# Mutating a minibinder against an SbtR-like C-terminal domain

The target is the transcriptional regulator SbtR-like C-terminal domain-containing protein from Virgisporangium aliadipatigenens.

Target sequence: MEADMTGQLEQLTSDVVALTKERDAGKALGDFFVKLVLHHPEEATFAASGEDSSLRQALAVLLQRAQRGGTMRKDIGVDDLLLLAVGAVAAVGHAGEDESARRRTVTVFRDGLKGRRLSRGR

Starting binder sequence: SSLNFKVLRMTVKKKYANIVEDLIKRFFKANGIPYVGGYGPDSNIIIFSSKDRLSFYIFLPKDKFEELKKKYVEEYERDKKKFEEEEKKKQ

Folding the sequences together gives this model.
């Protein structure tokens, strides 16, 4: 009804809110990270700008659930997640039209969110 | 996708926060839906705040989503108009 100026950002936020109910929050977050980087780079950059956006807040909830579920590293916050997303957007941009390189690049970033279950975090 | 709910989103200026929260509580009661706020796994209302707005994310049963959404929007528009008329009387 009232989402015409921020429609894409609001739709992404609704998607993340729904994902907070998924049984595997870590997989849900990882899949969303890939989608965000490959298909919504402008929204990733906006969310990373540090303002109180609903997308940022929703991602923080999903990240916390993934961390509590044991599938995501616990030494990062939503700011780190978004910094990595912006970094991945830039890296993917340098791959140009090479879709295989773009997908490899973003999946390496996504896998870094999981890390290994090491006793030393940050 | 595999979940048994859909999300209804509503973003409003903070001055409408009380009427929206009251509406959601009445609407849930009228439709037999328990009101569970917060960020836990059982919540069916999530609220995010920005500088001058609140965004309400309302989880409704998937099989009744379109019916409930229509009822909710009609009640909201009615309550919003009523609120705005009352504010004009204070001038």
């Amino acid at each position: 009804m009232e989402a015409d100026m921020t429609g894409q950002l609001e739709q992404l936020t609704s998607d993340v809110v729904a994902l907070t109910k998924e049984r595997d929050a870590g997989k849900a977050l990882g899949d969303f990270f890939v989608k965000l980087v490959l298909h919504h780079p402008e929204e990733a950059t906006f969310a990373a700008s540090g303002e109180d956006s609903s997308l940022r807040q929703a991602l923080a909830v999903l990240l916390q659930r993934a961390q509590r579920g044991g599938t995501m590293r616990k030494d990062i916050g939503v700011d780190d997640l978004l910094l990595l997303a912006v970094g991945a957007v830039a890296a993917v941009g340098h791959a140009g039209e090479d879709e295989s390189a773009r997908r490899r690049t973003v999946t390496v970033f996504r896998d870094g969110l999981k890390g290994r279950r090491l006793s030393r975090g940050r | 996708s595999s979940l048994n709910f859909k999300v209804l989103r509503m973003t409003v200026k903070k001055k409408y926060a009380n009427i929206v929260e009251d509406l959601i509580k009445r609407f849930f009661k009228a439709n037999g839906i328990p009101y569970v706020g917060g960020y836990g796994p059982d919540s069916n209302i999530i609220i995010f705040s920005s500088k001058d707005r609140l965004s309400f994310y309302i989880f409704l049963p998937k099989d009744k989503f379109e019916e409930l959404k229509k009822k909710y929007v009609e009640e909201y528009e009615r309550d919003k108009k009523k609120f705005e008329e009352e504010e004009k009387k204070k001038q």

Every structure and every statement about binding here comes from computational prediction, not from measurement.

## S2->K

Binder residue S2 sits in the N-terminal loop and makes no consistent contact with the target. Lysine is predicted to be neutral here, so the starting design remains the baseline. K2 finds no lasting partner either, which probably explains why the added charge makes so little difference.

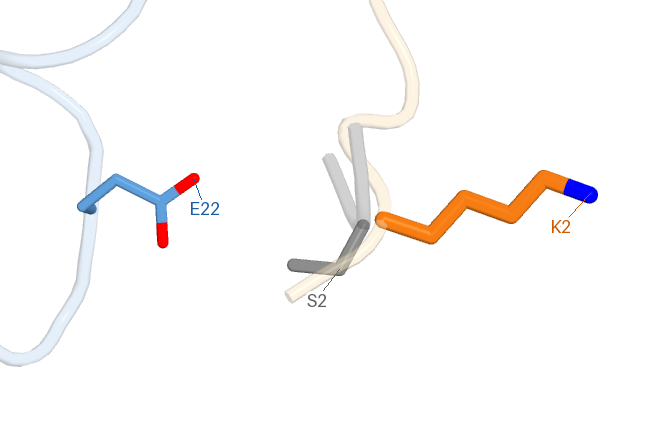
S2->K near target E22, with the old side chain in gray, the new one in orange and target residues in blue. These views use one predicted model apiece and draw its polar contacts as dashes; the text goes by what most predictions agree on, which may be fewer bonds.

## F5->K

In the binder's first strand, F5 rests against target A18 and K21. This mutation is predicted to be damaging and is dropped. The model can no longer place the binder reliably. A phenyl ring can cover alanine and the hydrocarbon stem of a lysine, whereas K5 would offer less nonpolar surface and put a positive charge near the target's K21.

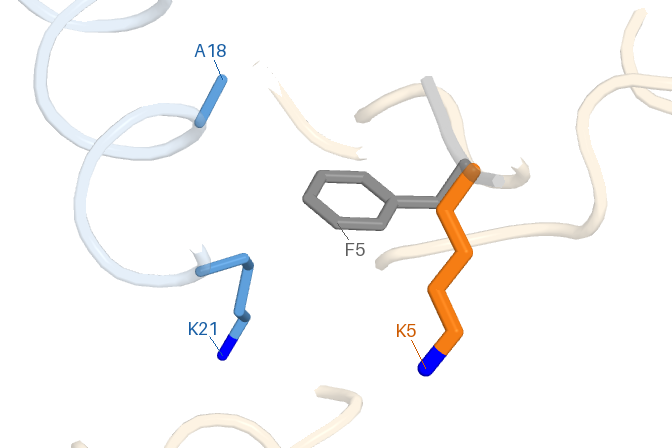
F5->K with target A18 and K21.

## S2->F/Y57->K

S2 has no regular partner, while Y57, in the binder's third strand, lies across target T13, S14 and V17. The variant is a far poorer predicted binder, with no dependable docking, and is discarded. Y57->K is the likelier cause, since it trades a broad ring on the target helix for a flexible, charged chain, but the two mutations are not separated.

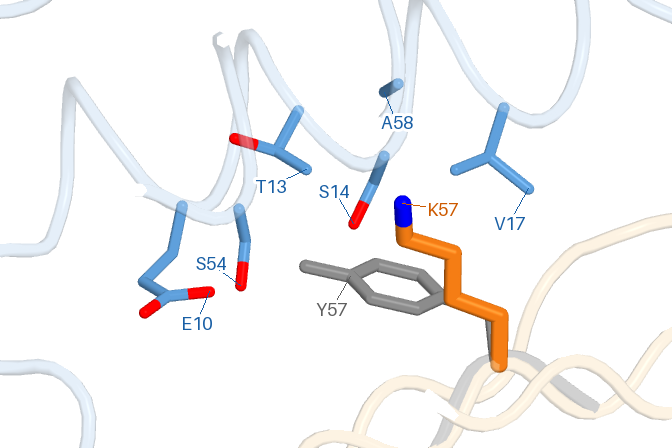
Y57->K, laid onto the earlier design's pose, with target E10, T13, S14, V17, S54 and A58.

## P41->E/S50->G

Both are binder loop positions: P41 only grazes target K21 and R65, and S50 has no consistent contact. The calculation favors the pair, which becomes the baseline. E41 lies against target R65 and forms a salt bridge with it, while its backbone hydrogen-bonds to K21. G50 still has no partner. The charge pairing is a plausible explanation, though glycine could also help by letting its loop relax.

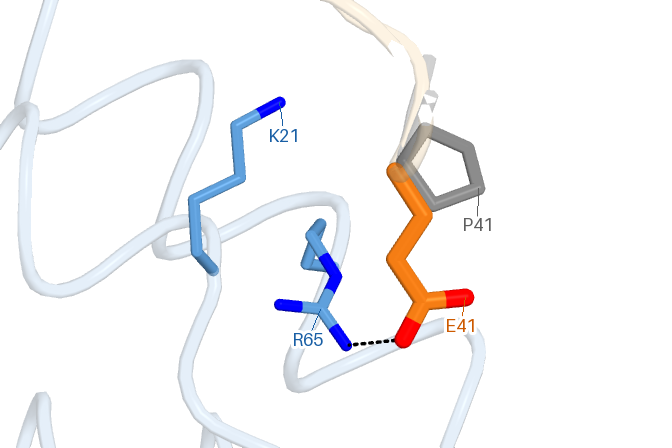
P41->E with target K21 and R65.

## V7->W/Y39->I/D42->E

On the binder, V7 in the first strand touches target V17 and A18, loop residue Y39 leans on target V61, and D42 brushes target K21. Together these mutations are predicted to be deleterious, and none is kept. The binding mode becomes uncertain. Tryptophan may be too large for valine's space, or isoleucine too short to replace tyrosine, but neither can be singled out.

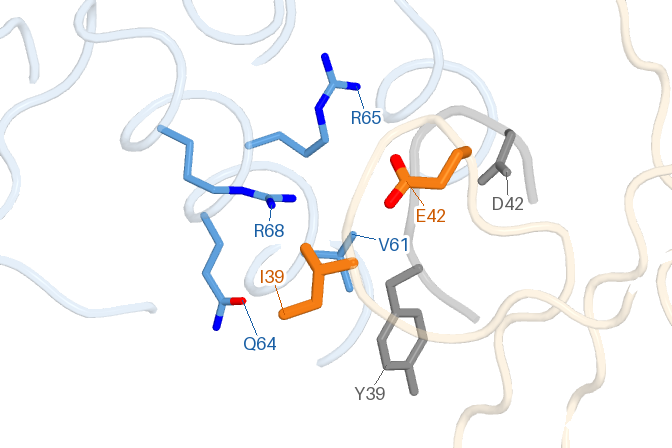
Y39->I and D42->E with target V61, Q64, R65 and R68.

## Y39->W

Here the binder's Y39, which contacts target V61, changes alone. By the model, the tryptophan variant is less likely to bind, so tyrosine stays. No trustworthy pose emerges. Being aromatic is apparently not enough at this position: the larger indole may fit poorly beside V61, or the tyrosine hydroxyl may matter to the loop.

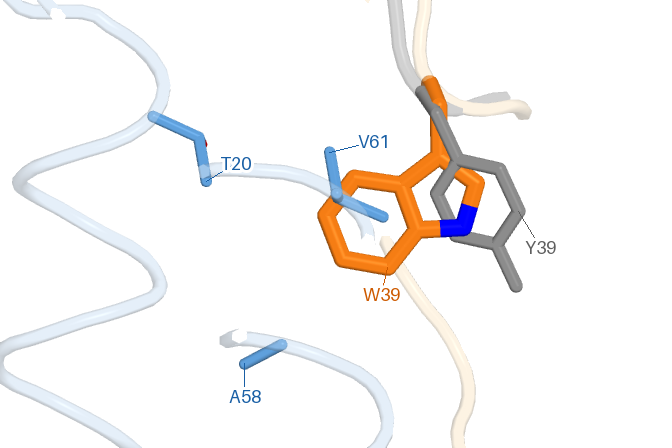
Y39->W with target T20, A58 and V61.

## F48->N

F48 projects from the binder's second strand and, in the baseline, reaches target T13, V17, S54, Q57 and A58, bridging two helices. Asparagine is predicted to be severely damaging and is not adopted. The complex loses its well-defined arrangement. A small polar amide probably cannot fill the space between those helices, and would be costly to bury against valine and alanine.

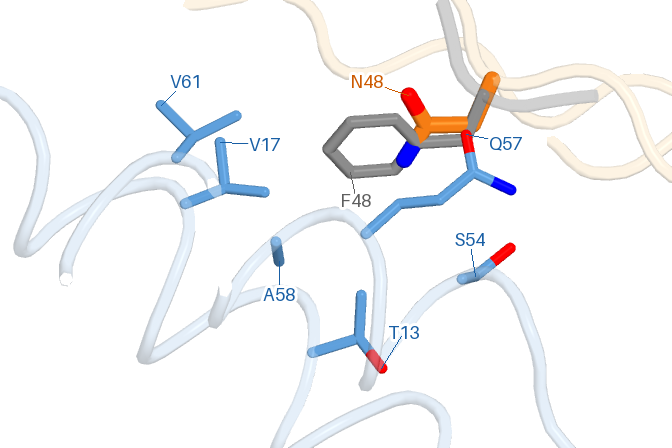
F48->N, laid onto the earlier design's pose, with target T13, V17, S54, Q57, A58 and V61.

## V7->M/R9->H/Y57->L

Binder V7 touches target V17 and A18, R9 forms a salt bridge with target E10, and Y57 covers target T13, S14 and V17. This combination is strongly disfavored by the calculation, leaving the baseline unchanged. The model cannot settle on a placement. Histidine is shorter than arginine and mostly uncharged, and leucine lacks tyrosine's flat face, so several losses may be adding up.

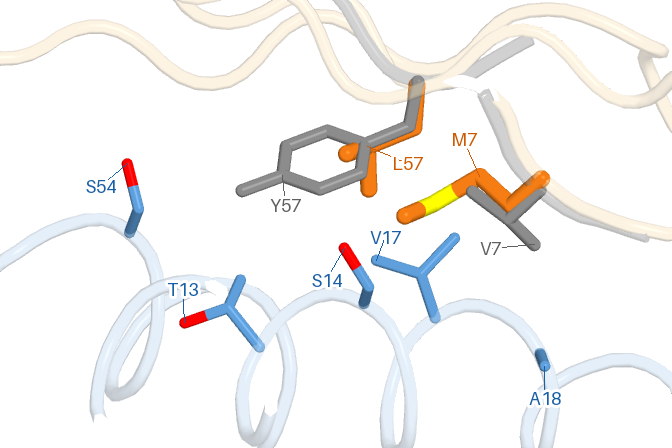
Y57->L and V7->M, laid onto the earlier design's pose, with target T13, S14, V17, A18 and S54.

## L3->Y

L3, in the binder's N-terminal loop, contacts target A18, K21 and E22, where a helix ends. The tyrosine variant is a better predicted binder and takes over as the baseline. Y3 rests on A18 and E22 and adds a hydrogen bond to E22, although the backbone bond from binder E41 to target K21 disappears. Tyrosine seems to suit this edge by combining a ring for the nonpolar surface with a hydroxyl for its polar neighbor.

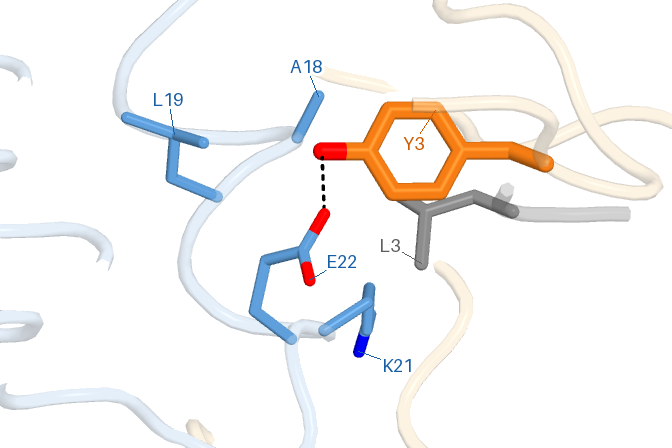
L3->Y with target A18, L19, K21 and E22.

## Y3->N

The binder's Y3, with its A18 contact and its hydrogen bond to target E22, now becomes asparagine. The change is predicted to be deleterious, and Y3 is retained. N3 makes only a glancing contact with E22 and none with A18. Asparagine can form hydrogen bonds too, so the position probably also needs reach and nonpolar bulk.

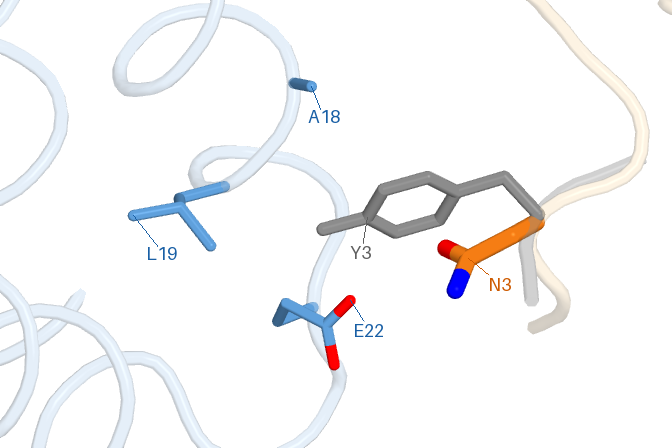
Y3->N with target A18, L19 and E22.

## E41->Y/S49->Y/Y57->I

In this baseline, binder E41 only skims target K21. S49 hydrogen-bonds through its backbone to target Q57, and Y57 sits over target T13, S14 and V17. The model rates this variant much less likely to bind, and it is set aside. Its docking is unresolved. Isoleucine may cover the helix poorly in place of Y57, though either new tyrosine could also crowd the interface.

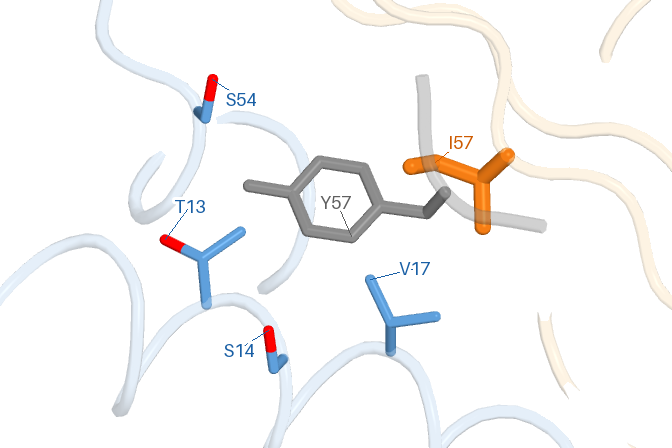
Y57->I with target T13, S14, V17 and S54.

## E41->D/S55->L/F59->R

Binder E41 has only slight contact with target K21. In the third strand, S55 hydrogen-bonds to target S54, and F59 lies against target V17 and K21. The set is predicted to be very damaging and is not carried forward. No reliable complex is obtained. F59->R is a natural suspect because it puts a positive charge beside a valine and a lysine, but leucine also removes the hydroxyl of S55.

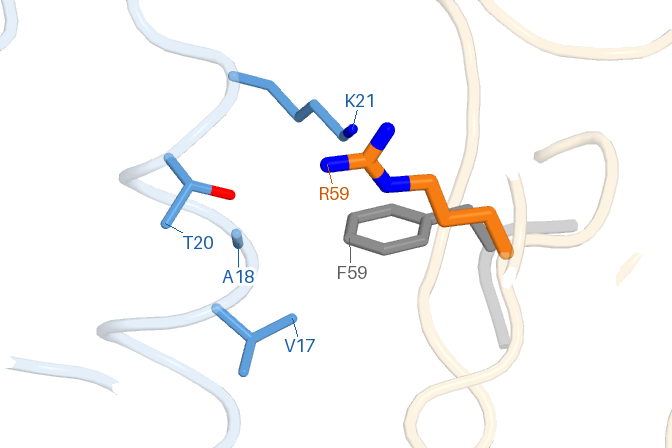
F59->R, laid onto the earlier design's pose, with target V17, A18, T20 and K21.

## F5->E/F48->S/Y57->F

Three binder aromatics change at once. F5 touches target A18 and K21, F48 spans target V17, S54, Q57, A58 and V61, and Y57 meets target T13, S14 and V17. The result is a much poorer predicted binder, so the baseline stands. The binder has no convincing position on the target. Polar replacements at 5 and 48 already fare badly alone, so this says little about the milder Y57->F.

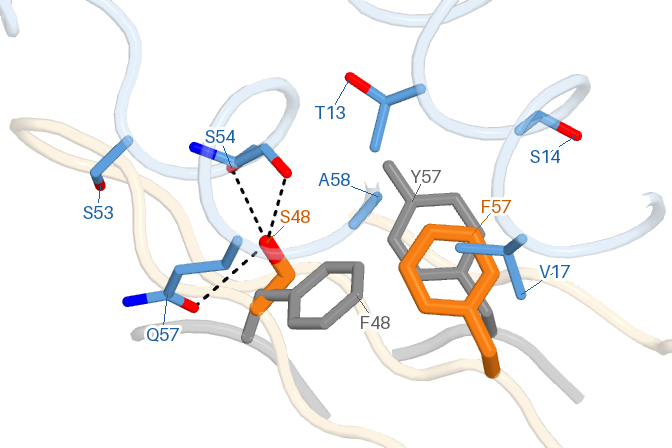
F48->S and Y57->F with target T13, S14, V17, S53, S54, Q57 and A58.

## R9->Q/S49->T/Y57->I

These mutations affect binder R9, salt-bridged to target E10; S49, backbone-bonded to target Q57; and Y57, lying on target T13, S14 and V17. The calculation heavily disfavors them, and all are dropped. The pose is again too uncertain to read. Glutamine cannot form the salt bridge, and every variant that replaces Y57 has fallen far behind, although always with other mutations present.

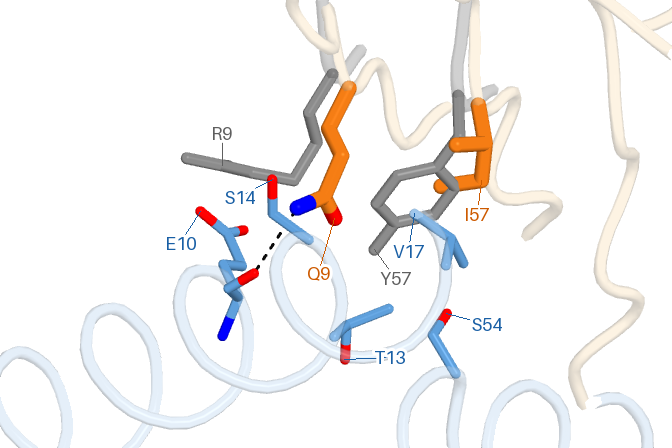
Y57->I and R9->Q with target E10, T13, S14, V17 and S54.

## I46->L

I46, in the binder's second strand, falls just short of solid contact with target V17 and T20. Leucine is predicted to be highly advantageous and enters the baseline. L46 now sits firmly against V17, probably because moving the branch one carbon outward gives a better fit.

The polar contacts shift as well. Binder E41 regains its backbone bond to target K21, while the G40 backbone bond and an S43 hydrogen bond to K21 are lost, as is the bond from binder S55 to target S54. Close nonpolar packing appears to outweigh them.

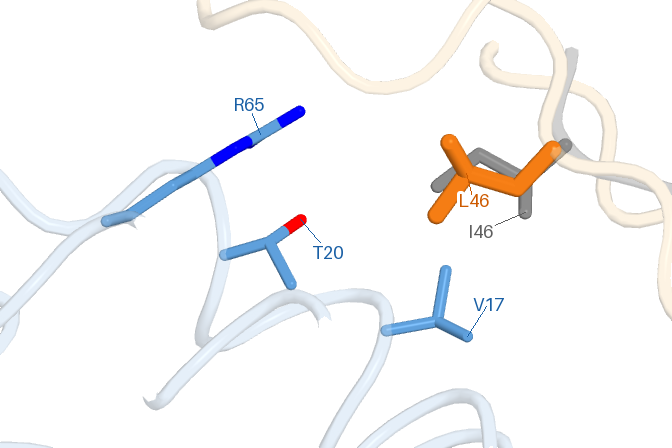
I46->L with target V17, T20 and R65.

## V36->P

V36 lies in a binder loop and has no sustained contact with the target. Proline makes this a poorer predicted binder, so valine is kept. P36 has no target partner either, but nearby binder Y39 loses its contact with target V61. Proline's restricted backbone may reshape the loop that presents Y39.

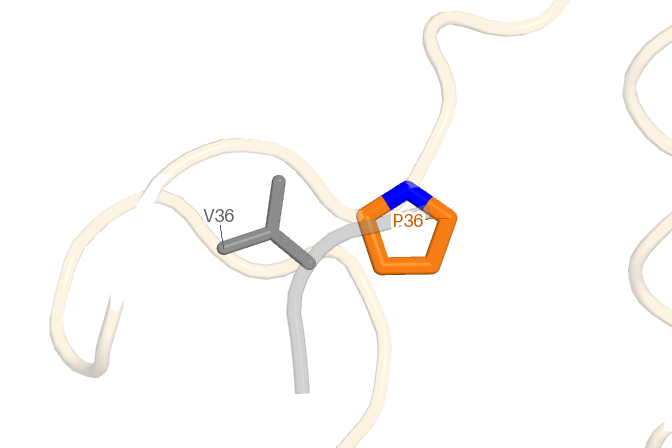
V36->P, with no target residue close enough to be drawn.

## F5->L/E41->M/F48->L

Binder F5 contacts target A18 and K21. E41 touches target R65 and backbone-bonds to K21, and F48 reaches target V17, S54, Q57 and A58. The variant is predicted to be strongly deleterious and is discarded.

L5 makes no consistent contact, L48 keeps only Q57 and A58, and M41 lies along K21 and R65. Binder G40 and S43 recover hydrogen bonds to K21, but Y3 loses its hold on A18 and E22. Leucine seems too small to stand in for these rings, though the mutations' separate effects are unknown.

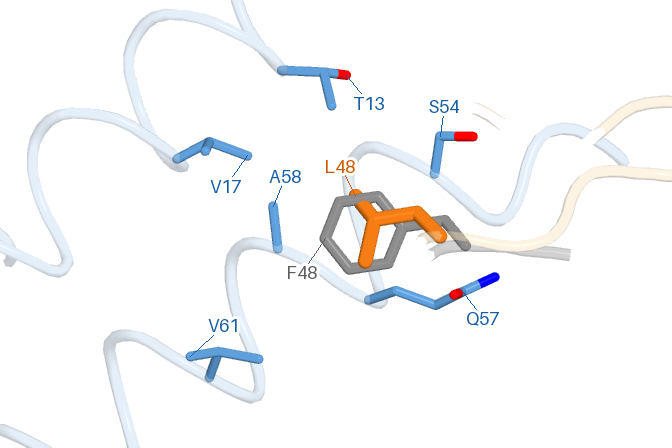
F48->L with target T13, V17, S54, Q57, A58 and V61.

## F27->V/A30->E/E41->P

F27 and A30 belong to the binder's first helix and do not regularly touch the target. E41 contacts target R65 and bonds to K21 through its backbone. This trio is predicted to be beneficial and becomes the baseline.

V27 and E30 stay off the interface, and the restored P41 keeps the K21 backbone bond without packing against R65. The contacts do not explain the gain. They do suggest that glutamate at 41 is dispensable in this background.

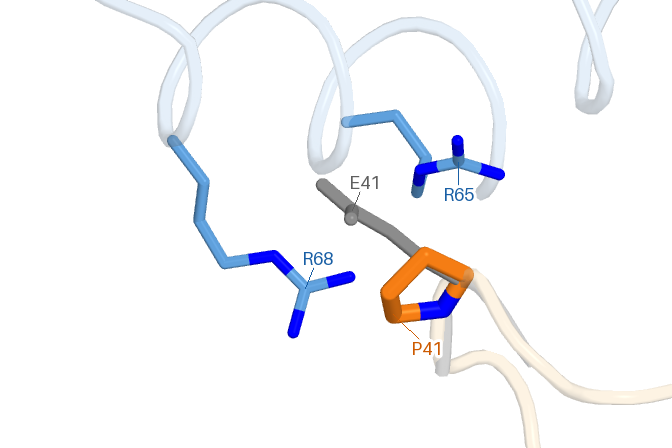
E41->P with target R65 and R68.

## L60->V

L60, in the binder's third strand, has no persistent target contact. By the model, the valine variant is more likely to bind, and it is kept. V60 does not engage the target itself, but binder V7 gains a contact with target S14. Valine is well suited to strands and may subtly adjust how the sheet meets the helix.

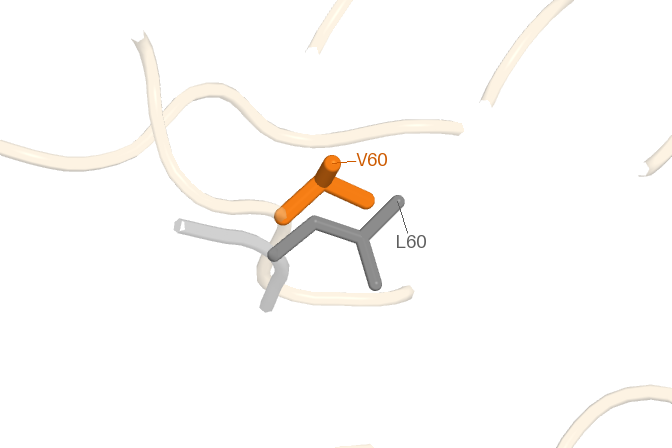
L60->V, with no target residue close enough to be drawn.

## The resulting design

The best design overall carries L3->Y/F27->V/A30->E/I46->L/S50->G/L60->V, with position 41 back at its original proline. It is a far better predicted binder than the starting design, and its interface is modelled with confidence.

Final binder sequence: SSYNFKVLRMTVKKKYANIVEDLIKRVFKENGIPYVGGYGPDSNILIFSGKDRLSFYIFVPKDKFEELKKKYVEEYERDKKKFEEEEKKKQ

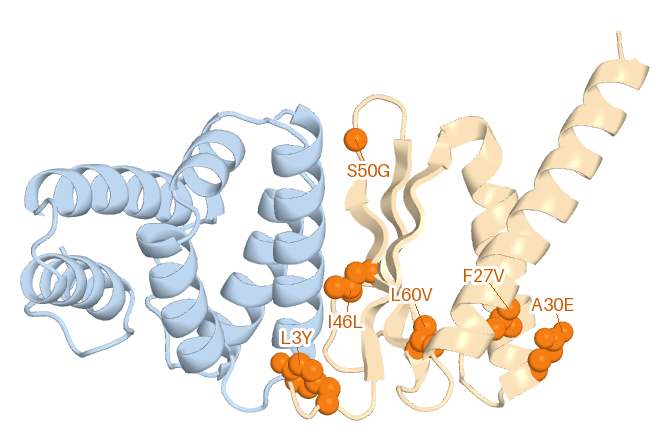
The final complex, with the target in pale blue, the binder in pale orange and the side chains that differ from the start as orange spheres.

## What this target wants from a binder

The predictions favor a largely nonpolar sheet laid over the target helix that runs from E10 to K21. Target V17 is the center, surrounded by binder V7, L46, F48, Y57 and F59. Leucine is clearly preferred to isoleucine at 46. Phenylalanine suits 48, where it reaches across to target S54, Q57 and A58, and also 5, over target A18 and K21. Keeping V7, Y57 and F59 looks prudent, though they are only changed alongside other positions.

At the rim, the calculation favors tyrosine at binder position 3, hydrogen-bonded to target E22, and tyrosine over tryptophan at 39, against target V61. The final model also has a salt bridge from binder R9 to target E10. Its backbone supplies further hydrogen bonds: Y39 and G40 to target R65, P41 and S43 to target K21, and S49 to target Q57.

The predictions argue against replacing the binder's interface rings with small or charged side chains, introducing positive charge beside target K21, or putting proline at 36. Residues that never touch the target still deserve attention, since valine at 60 improves predicted binding, apparently by helping to position the residues that do.